# A nanobody against the sugar-specific transcriptional regulator TrmB

Target, TrmB from Halobacteria: MQRPIQSNSPSGTGLSTMPADLESPRAKLVYLYLSTQGDASITDLQNGLEMKKLSLYSILGTLRERGLVDQDAERYRIA

Starting nanobody, numbered sequentially along the chain: QVQLQESGGGLVQAGGSLRLSCAASGRTLGVVTIGWFRQAPGKEREFVAAIHLILGETKYVDSVKGRFTISRDNSKNTVYLEMNSLKPEDTAVYYCGARRFGIFLSPAPEKYAYWGQGTQVTVSS

Predicted starting complex, target first:
Amino acid sequence: MQRPIQSNSPSGTGLSTMPADLESPRAKLVYLYLSTQGDASITDLQNGLEMKKLSLYSILGTLRERGLVDQDAERYRIA
Amino acid sequence: QVQLQESGGGLVQAGGSLRLSCAASGRTLGVVTIGWFRQAPGKEREFVAAIHLILGETKYVDSVKGRFTISRDNSKNTVYLEMNSLKPEDTAVYYCGARRFGIFLSPAPEKYAYWGQGTQVTVSS
């Protein structure tokens, strides 16, 4: 899979990967986990965050839709 | 990998106030909970207050509710415990603990992986 090299966004230096307009605190926590722990399975996220799988799938779906997270097979990572 | 250092303890008269600081350094990404605990001589370490740095939620033990306030400095890795209307029974060594990830604020000390060395608070009558 090919994707563009990450570069500075219009507003940032490339140090911040968490979008300022991410409204859900739980989504922020999922994003933070992936950004600090690397790619993770749904089970890793469930155990690390103590969140239900159904909630995680919903959040990850939204993050994928926004292009913030990629899924490769059973693993999720920051895009 | 996370270092925590408490400061701000001291001797104060009953009814007085103190502000404790918990400064975090090292590999602090992923630390989402800071909790304050205290231990009086001959007693077990007890929960005082906690803050979730992502969710913004706080939790207090009933005996300090309305008197103590936990807060954070967004620009520094520092959490504060503002203690007002202090009583002799608040006398203890105060510790801050840190927890990586997790959605809940736990009062259980075993959930916290990193600890400071503690700061003494003594409240005289």

All structures and outcomes described here came from computational prediction, and none was measured experimentally.

## CDR1, CDR2 and position 103

The first step was Gly30Ala, at a CDR1 position with no consistent contact with TrmB. Predicted binding was essentially unchanged, and the swap was not kept. Alanine made no lasting contact either.

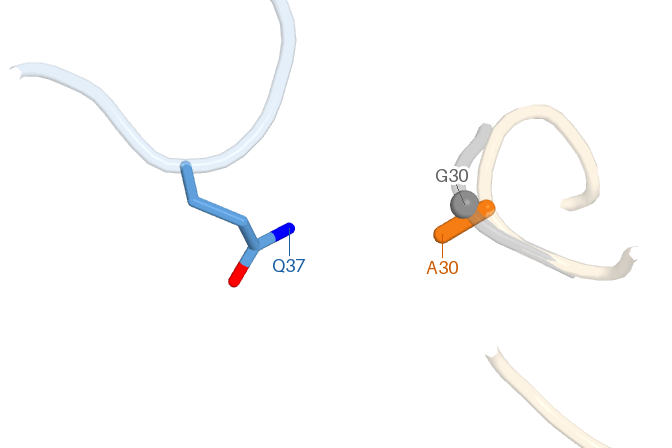
Gly30Ala near target Gln37, with the old side chain gray, the new one orange and target residues blue. In every panel, a dashed line is a polar contact in that particular model; only those that persist from model to model count as bonds in the text.

Ile54Ser changed a CDR2 residue that lay against target Lys28, Leu29 and Leu32. The variant was predicted to bind more weakly and was dropped. It could not be placed reliably, perhaps because a small, polar serine left that helical patch uncovered.

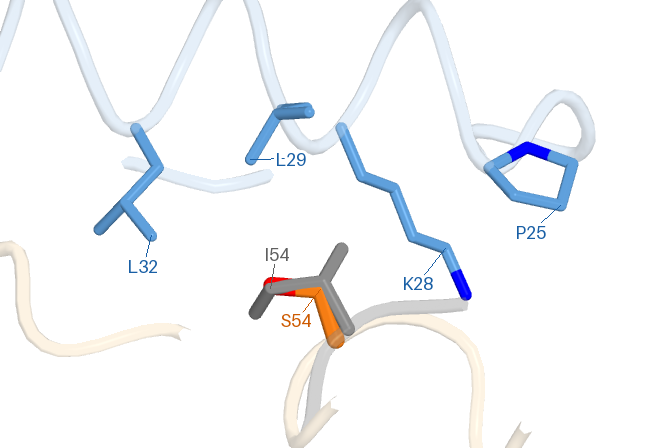
Ile54Ser laid onto the earlier pose, beside target Lys28, Leu29 and Leu32.

Gly30Asp and Ile54Thr then changed the same two positions together. This pair was inferior by the score and was set aside. Its pose was uncertain; reduced hydrophobic bulk at 54 would fit, although the new charge at 30 could also have contributed.

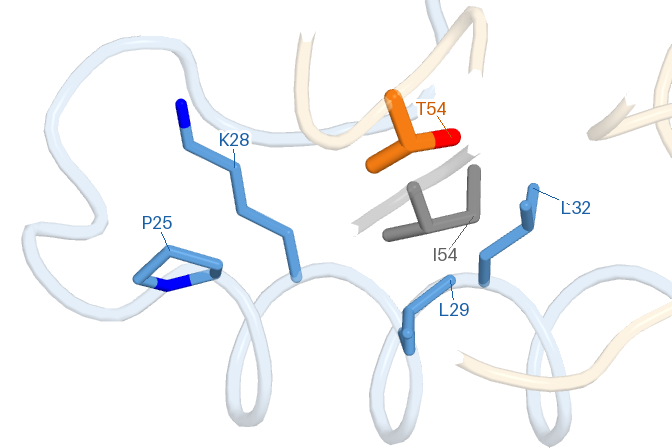
Ile54Thr with target Lys28, Leu29 and Leu32.

Ile54Phe came with Ile103Val in CDR3, where isoleucine touched target Arg26 and Leu29 and made a backbone hydrogen bond to target Leu49. Expected binding stayed about level, so the parent sequence stood. Phe54 covered the same patch as isoleucine, while Val103 kept the backbone bond but leaned on target Glu50 and Met51 instead. Position 54 appeared to accept another large hydrophobe.

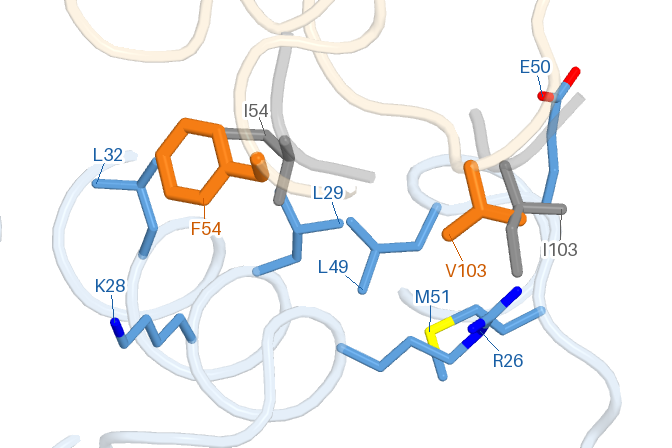
Ile54Phe and Ile103Val among target Lys28, Leu29, Leu32, Leu49, Glu50 and Met51.

The next step combined Ile103Ala with Leu29Pro, replacing a CDR1 leucine that rested on target Thr36. The design was predicted to bind more tightly and became the parent sequence. Pro29 only grazed Thr36, and Ala103 retained just the backbone bond, but the pose shifted: binder Val32 met target Leu29, binder Leu55 met target Arg26, and binder Phe101 reached Thr36. Smaller side chains may have let the nanobody settle differently, though neither swap could be credited alone.

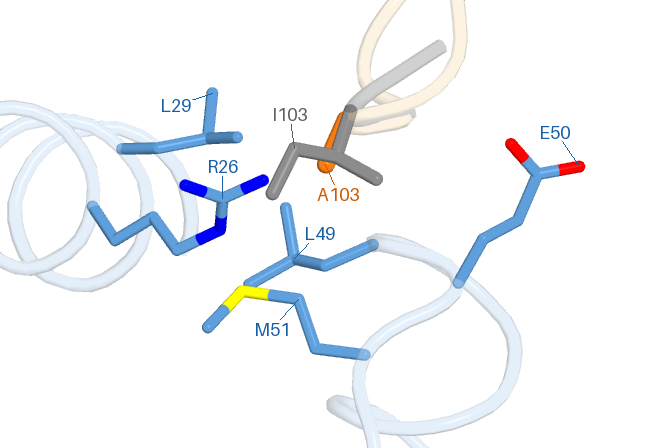
Ile103Ala with target Arg26, Leu29 and Leu49.

Ala103Pro altered the residue whose backbone bonded to target Leu49. It was predicted to destabilize the complex severely and was discarded. No dependable pose emerged. Proline lacks an amide hydrogen and restricts the backbone, either of which could have disrupted that pairing.

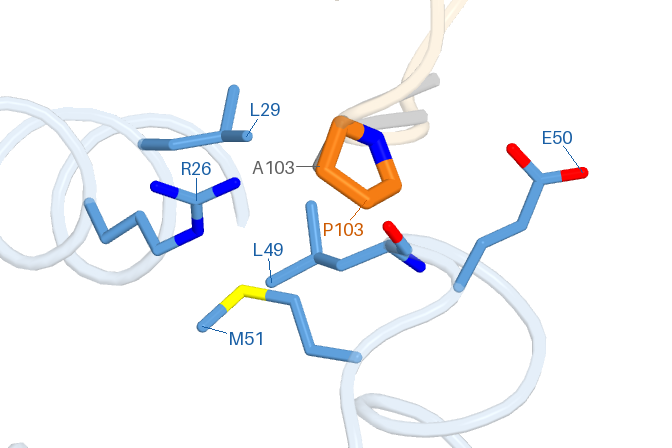
Ala103Pro laid onto the earlier pose, near target Leu49, Glu50 and Met51.

## Positions 101 and 102 of CDR3

Binder Phe101 sat against target Tyr33, Thr36, Gln37 and Leu49. With Phe101Leu, the nanobody was expected to be a weaker binder, and phenylalanine stayed. Leucine held Tyr33 and Gln37 and picked up Leu32, but lost Thr36 and Leu49. It probably could not span the site as a broad, flat ring did.

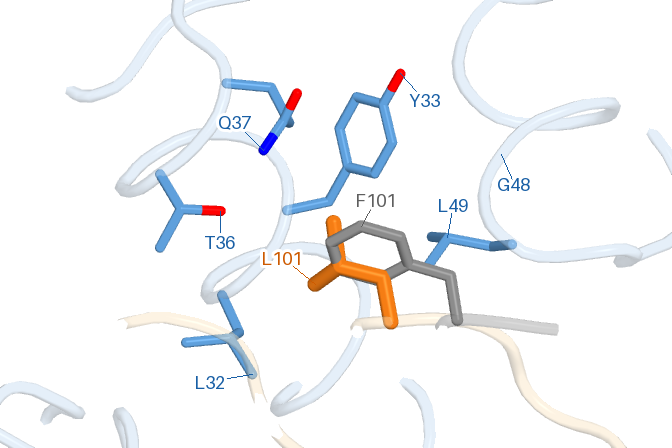
Phe101Leu with target Leu32, Tyr33, Thr36, Gln37 and Leu49.

Phe101Ile put a different aliphatic residue in place of the same ring. Predicted binding was much weaker, and this swap was also dropped. The placement became unreliable, possibly because isoleucine both lacked the ring and branched close to the backbone.

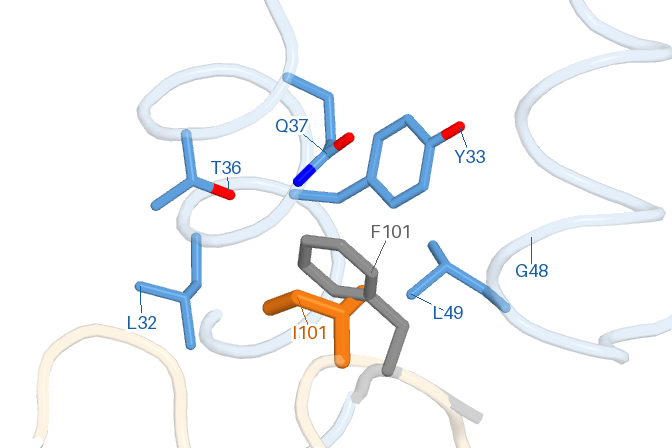
Phe101Ile with target Tyr33, Thr36, Gln37 and Leu49.

Next door, binder Gly102 formed a backbone hydrogen bond with target Gly48. Gly102Trp was far inferior by the score and was not retained. The model found no convincing pose, suggesting too little room for an indole where the two backbones met.

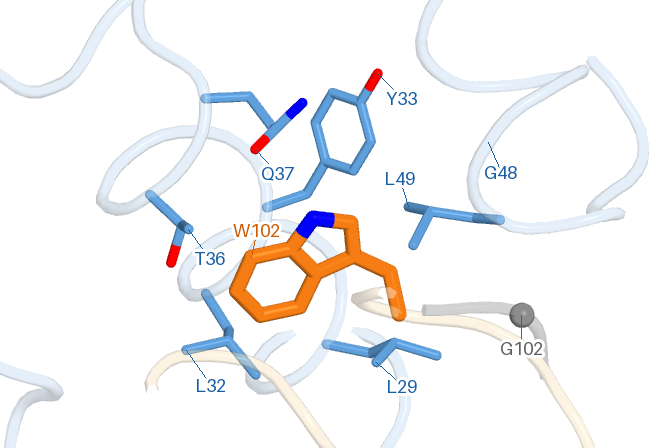
Gly102Trp laid onto the earlier pose, near target Tyr33, Gly48 and Leu49.

Gly102Asp placed a carboxylate at that same backbone contact. It was expected to be a much weaker binder, so the parent sequence remained. The pose was again uncertain, and repulsion from nearby target Glu50 was a plausible cause.

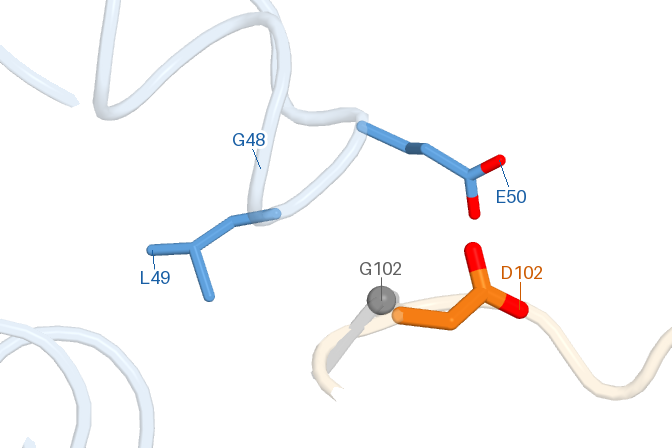
Gly102Asp laid onto the earlier pose, beside target Gly48, Leu49 and Glu50.

Gly102Ala added a methyl group to the glycine facing target Gly48. This swap was predicted to stabilize the complex greatly and was carried forward. Ala102 gave up the Gly48 bond and packed against target Glu50, while binder Glu57 gained a salt bridge to target Arg26. Binder Ile54 lost target Leu29, and binder Phe101 lost target Leu49. A small, neutral side chain probably fitted the space and may also have steadied the loop.

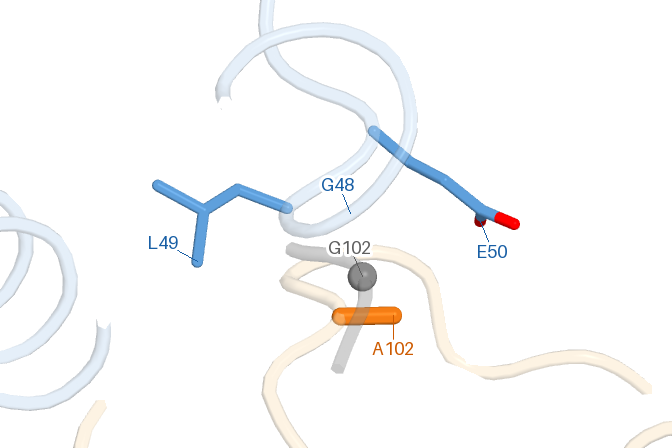
Gly102Ala beside target Gly48, Leu49 and Glu50.

## Charged residues of CDR3 and CDR2

Arg99Ser and Arg100Ser replaced two CDR3 arginines, the first salt-bridged to target Glu50 and the second hydrogen-bonded to target Gln37. Together they were predicted to weaken binding sharply, and both arginines stayed. The variant had no trustworthy pose. Serines were probably too short to reach those partners and offered no positive charge, but the two losses could not be separated.

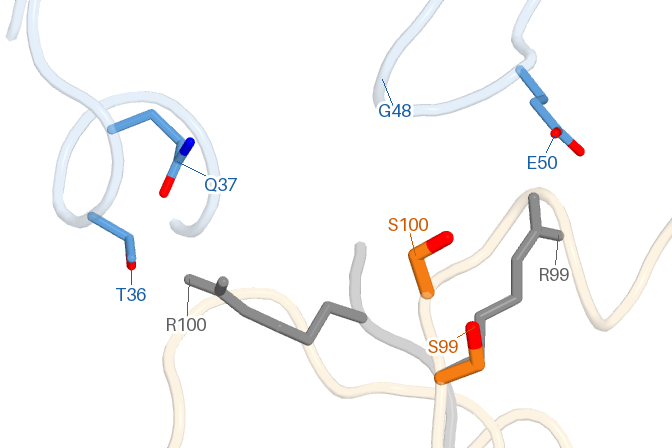
Arg99Ser and Arg100Ser laid onto the earlier pose, with target Gln37 and Glu50.

Glu57Asp shortened the CDR2 side chain that paired with target Arg26. The score hardly moved, and glutamate was retained. Asp57 made no persistent contact, which suggested that this salt bridge contributed little and was unlikely to explain the gain from Gly102Ala.

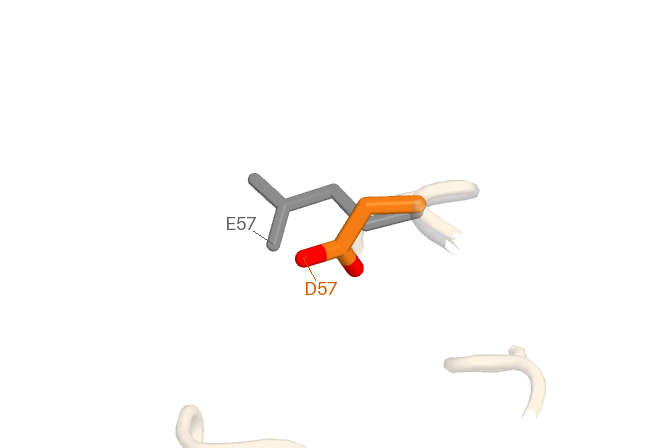
Glu57Asp, with the old binder laid onto the new pose and no target residue close enough to draw.

## Around the target's Thr36 and Glu50

Pro29Thr was paired with Phe101Ile. The proline brushed target Ser11 and Thr36, and the ring lay on target Tyr33, Thr36 and Gln37. The combination was predicted to bind far more weakly and was abandoned. It could not be docked with confidence, as with Phe101Ile alone, so it revealed little about position 29.

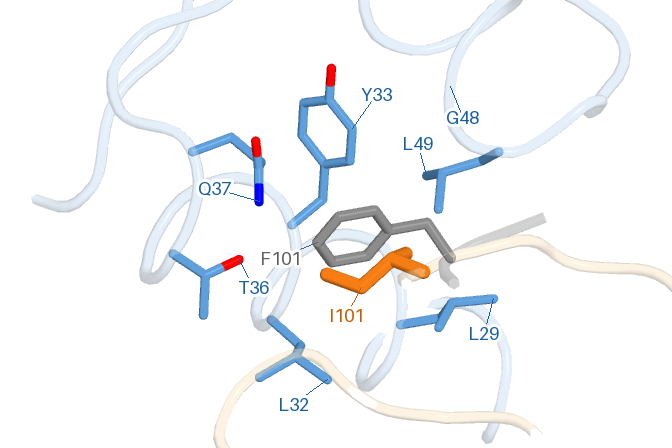
Phe101Ile with target Tyr33, Thr36 and Gln37.

Arg100Asn and Ala103Ile changed the binder residues hydrogen-bonded to target Gln37 and Leu49, respectively. The result was markedly inferior by the score, and neither was kept. No clear pose was found. Asparagine may have fallen short of Gln37, or isoleucine, although accommodated in the starting design, may no longer have suited the shifted loop.

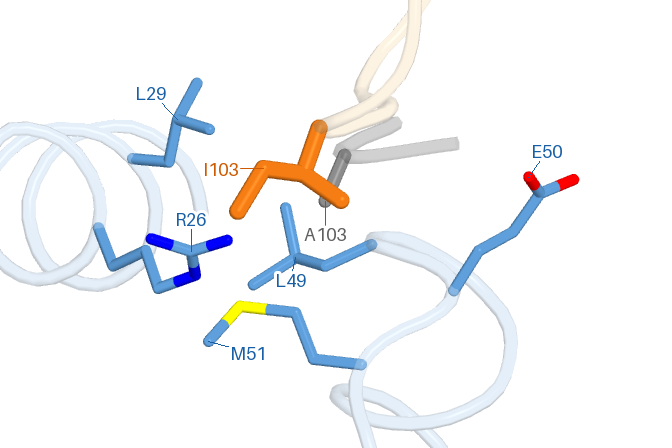
Ala103Ile with target Arg26, Leu29, Leu49 and Met51.

Phe101Leu returned alongside Phe104Tyr, replacing one ring on target Tyr33, Thr36 and Gln37 and another on target Glu50. The pair was predicted to destabilize the complex strongly, leaving the parent sequence in place. Leu101 again traded Thr36 for Leu32, Tyr104 scarcely reached Glu50, and binder Ala102 lost Glu50 altogether. New contacts from binder Ile54 to target Leu29 and binder Ala103 to target Met51 evidently did not compensate. Leucine had already been unfavorable alone, so tyrosine's share remained unclear.

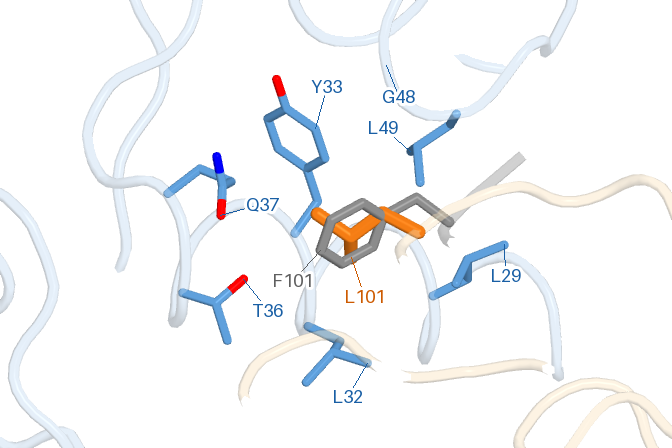
Phe101Leu with target Leu32, Tyr33, Thr36 and Gln37.

In CDR1, Arg27Tyr and Gly30Trp replaced an arginine with no regular contact and a glycine that just skimmed target Leu32. This variant was expected to be a far weaker binder and was passed over. Tyr27 found no partner, while Trp30 settled on target Thr36 and binder Phe101 lost it. The indole may have competed with Phe101, though that hardly explained so large a drop.

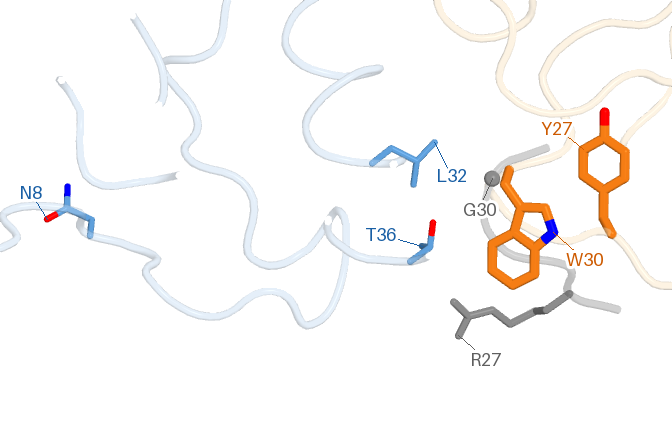
Arg27Tyr and Gly30Trp with target Asn8, Leu32 and Thr36.

Ala102Ser added a hydroxyl to the binder side chain resting on target Glu50. It was predicted to bind more tightly and was adopted. Ser102 kept the packing and added a hydrogen bond to Glu50, while binder Ile54 regained target Leu29 and binder Ala103 reached target Met51. Serine probably suited the site by staying small and neutral while offering a donor to the acidic residue.

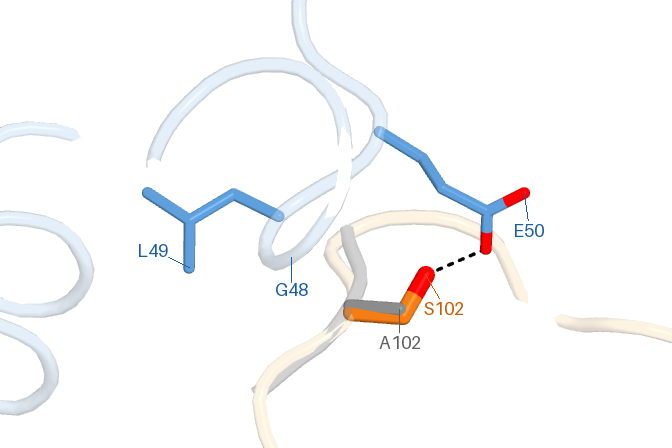
Ala102Ser beside target Gly48, Leu49 and Glu50.

## The whole interface

The best design carried Leu29Pro, Gly102Ser and Ile103Ala. It was predicted to bind far more tightly than the starting nanobody, with a confidently modelled interface.

Final sequence: QVQLQESGGGLVQAGGSLRLSCAASGRTPGVVTIGWFRQAPGKEREFVAAIHLILGETKYVDSVKGRFTISRDNSKNTVYLEMNSLKPEDTAVYYCGARRFSAFLSPAPEKYAYWGQGTQVTVSS

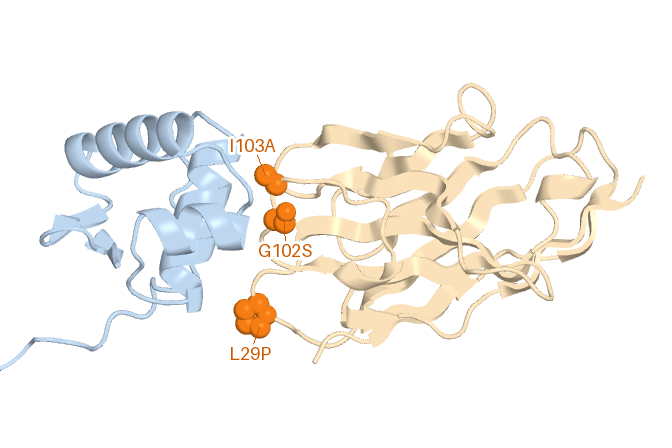
The final complex, with TrmB pale blue, the nanobody pale orange and the side chains that differ from the start as orange spheres.

Overall, the predictions favored a binder that gripped the target's Leu49–Met51 stretch with CDR3. That meant a small, neutral side chain at 102, best of all serine bonding to target Glu50, and a backbone at 103 free to pair with target Leu49. Alanine served at 103, adopted together with Pro29. Arg99 and Phe104 also engaged Glu50, and the designs that kept Arg99 and Arg100 together fared better than those that replaced one or both.

On the target's helical face, the predictions favored the aromatic Phe101 against Tyr33, Thr36 and Gln37. They also favored a large hydrophobe at 54, which joined binder Val32 and His52 around target Leu29, while binder Leu55 covered target Pro25 and Arg26. The salt bridge from binder Glu57 appeared dispensable.

The changes they disfavored were small polar residues at 54, leucine or isoleucine at 101, great bulk or negative charge at 102, proline at 103, and the pair of aromatics at 27 and 30.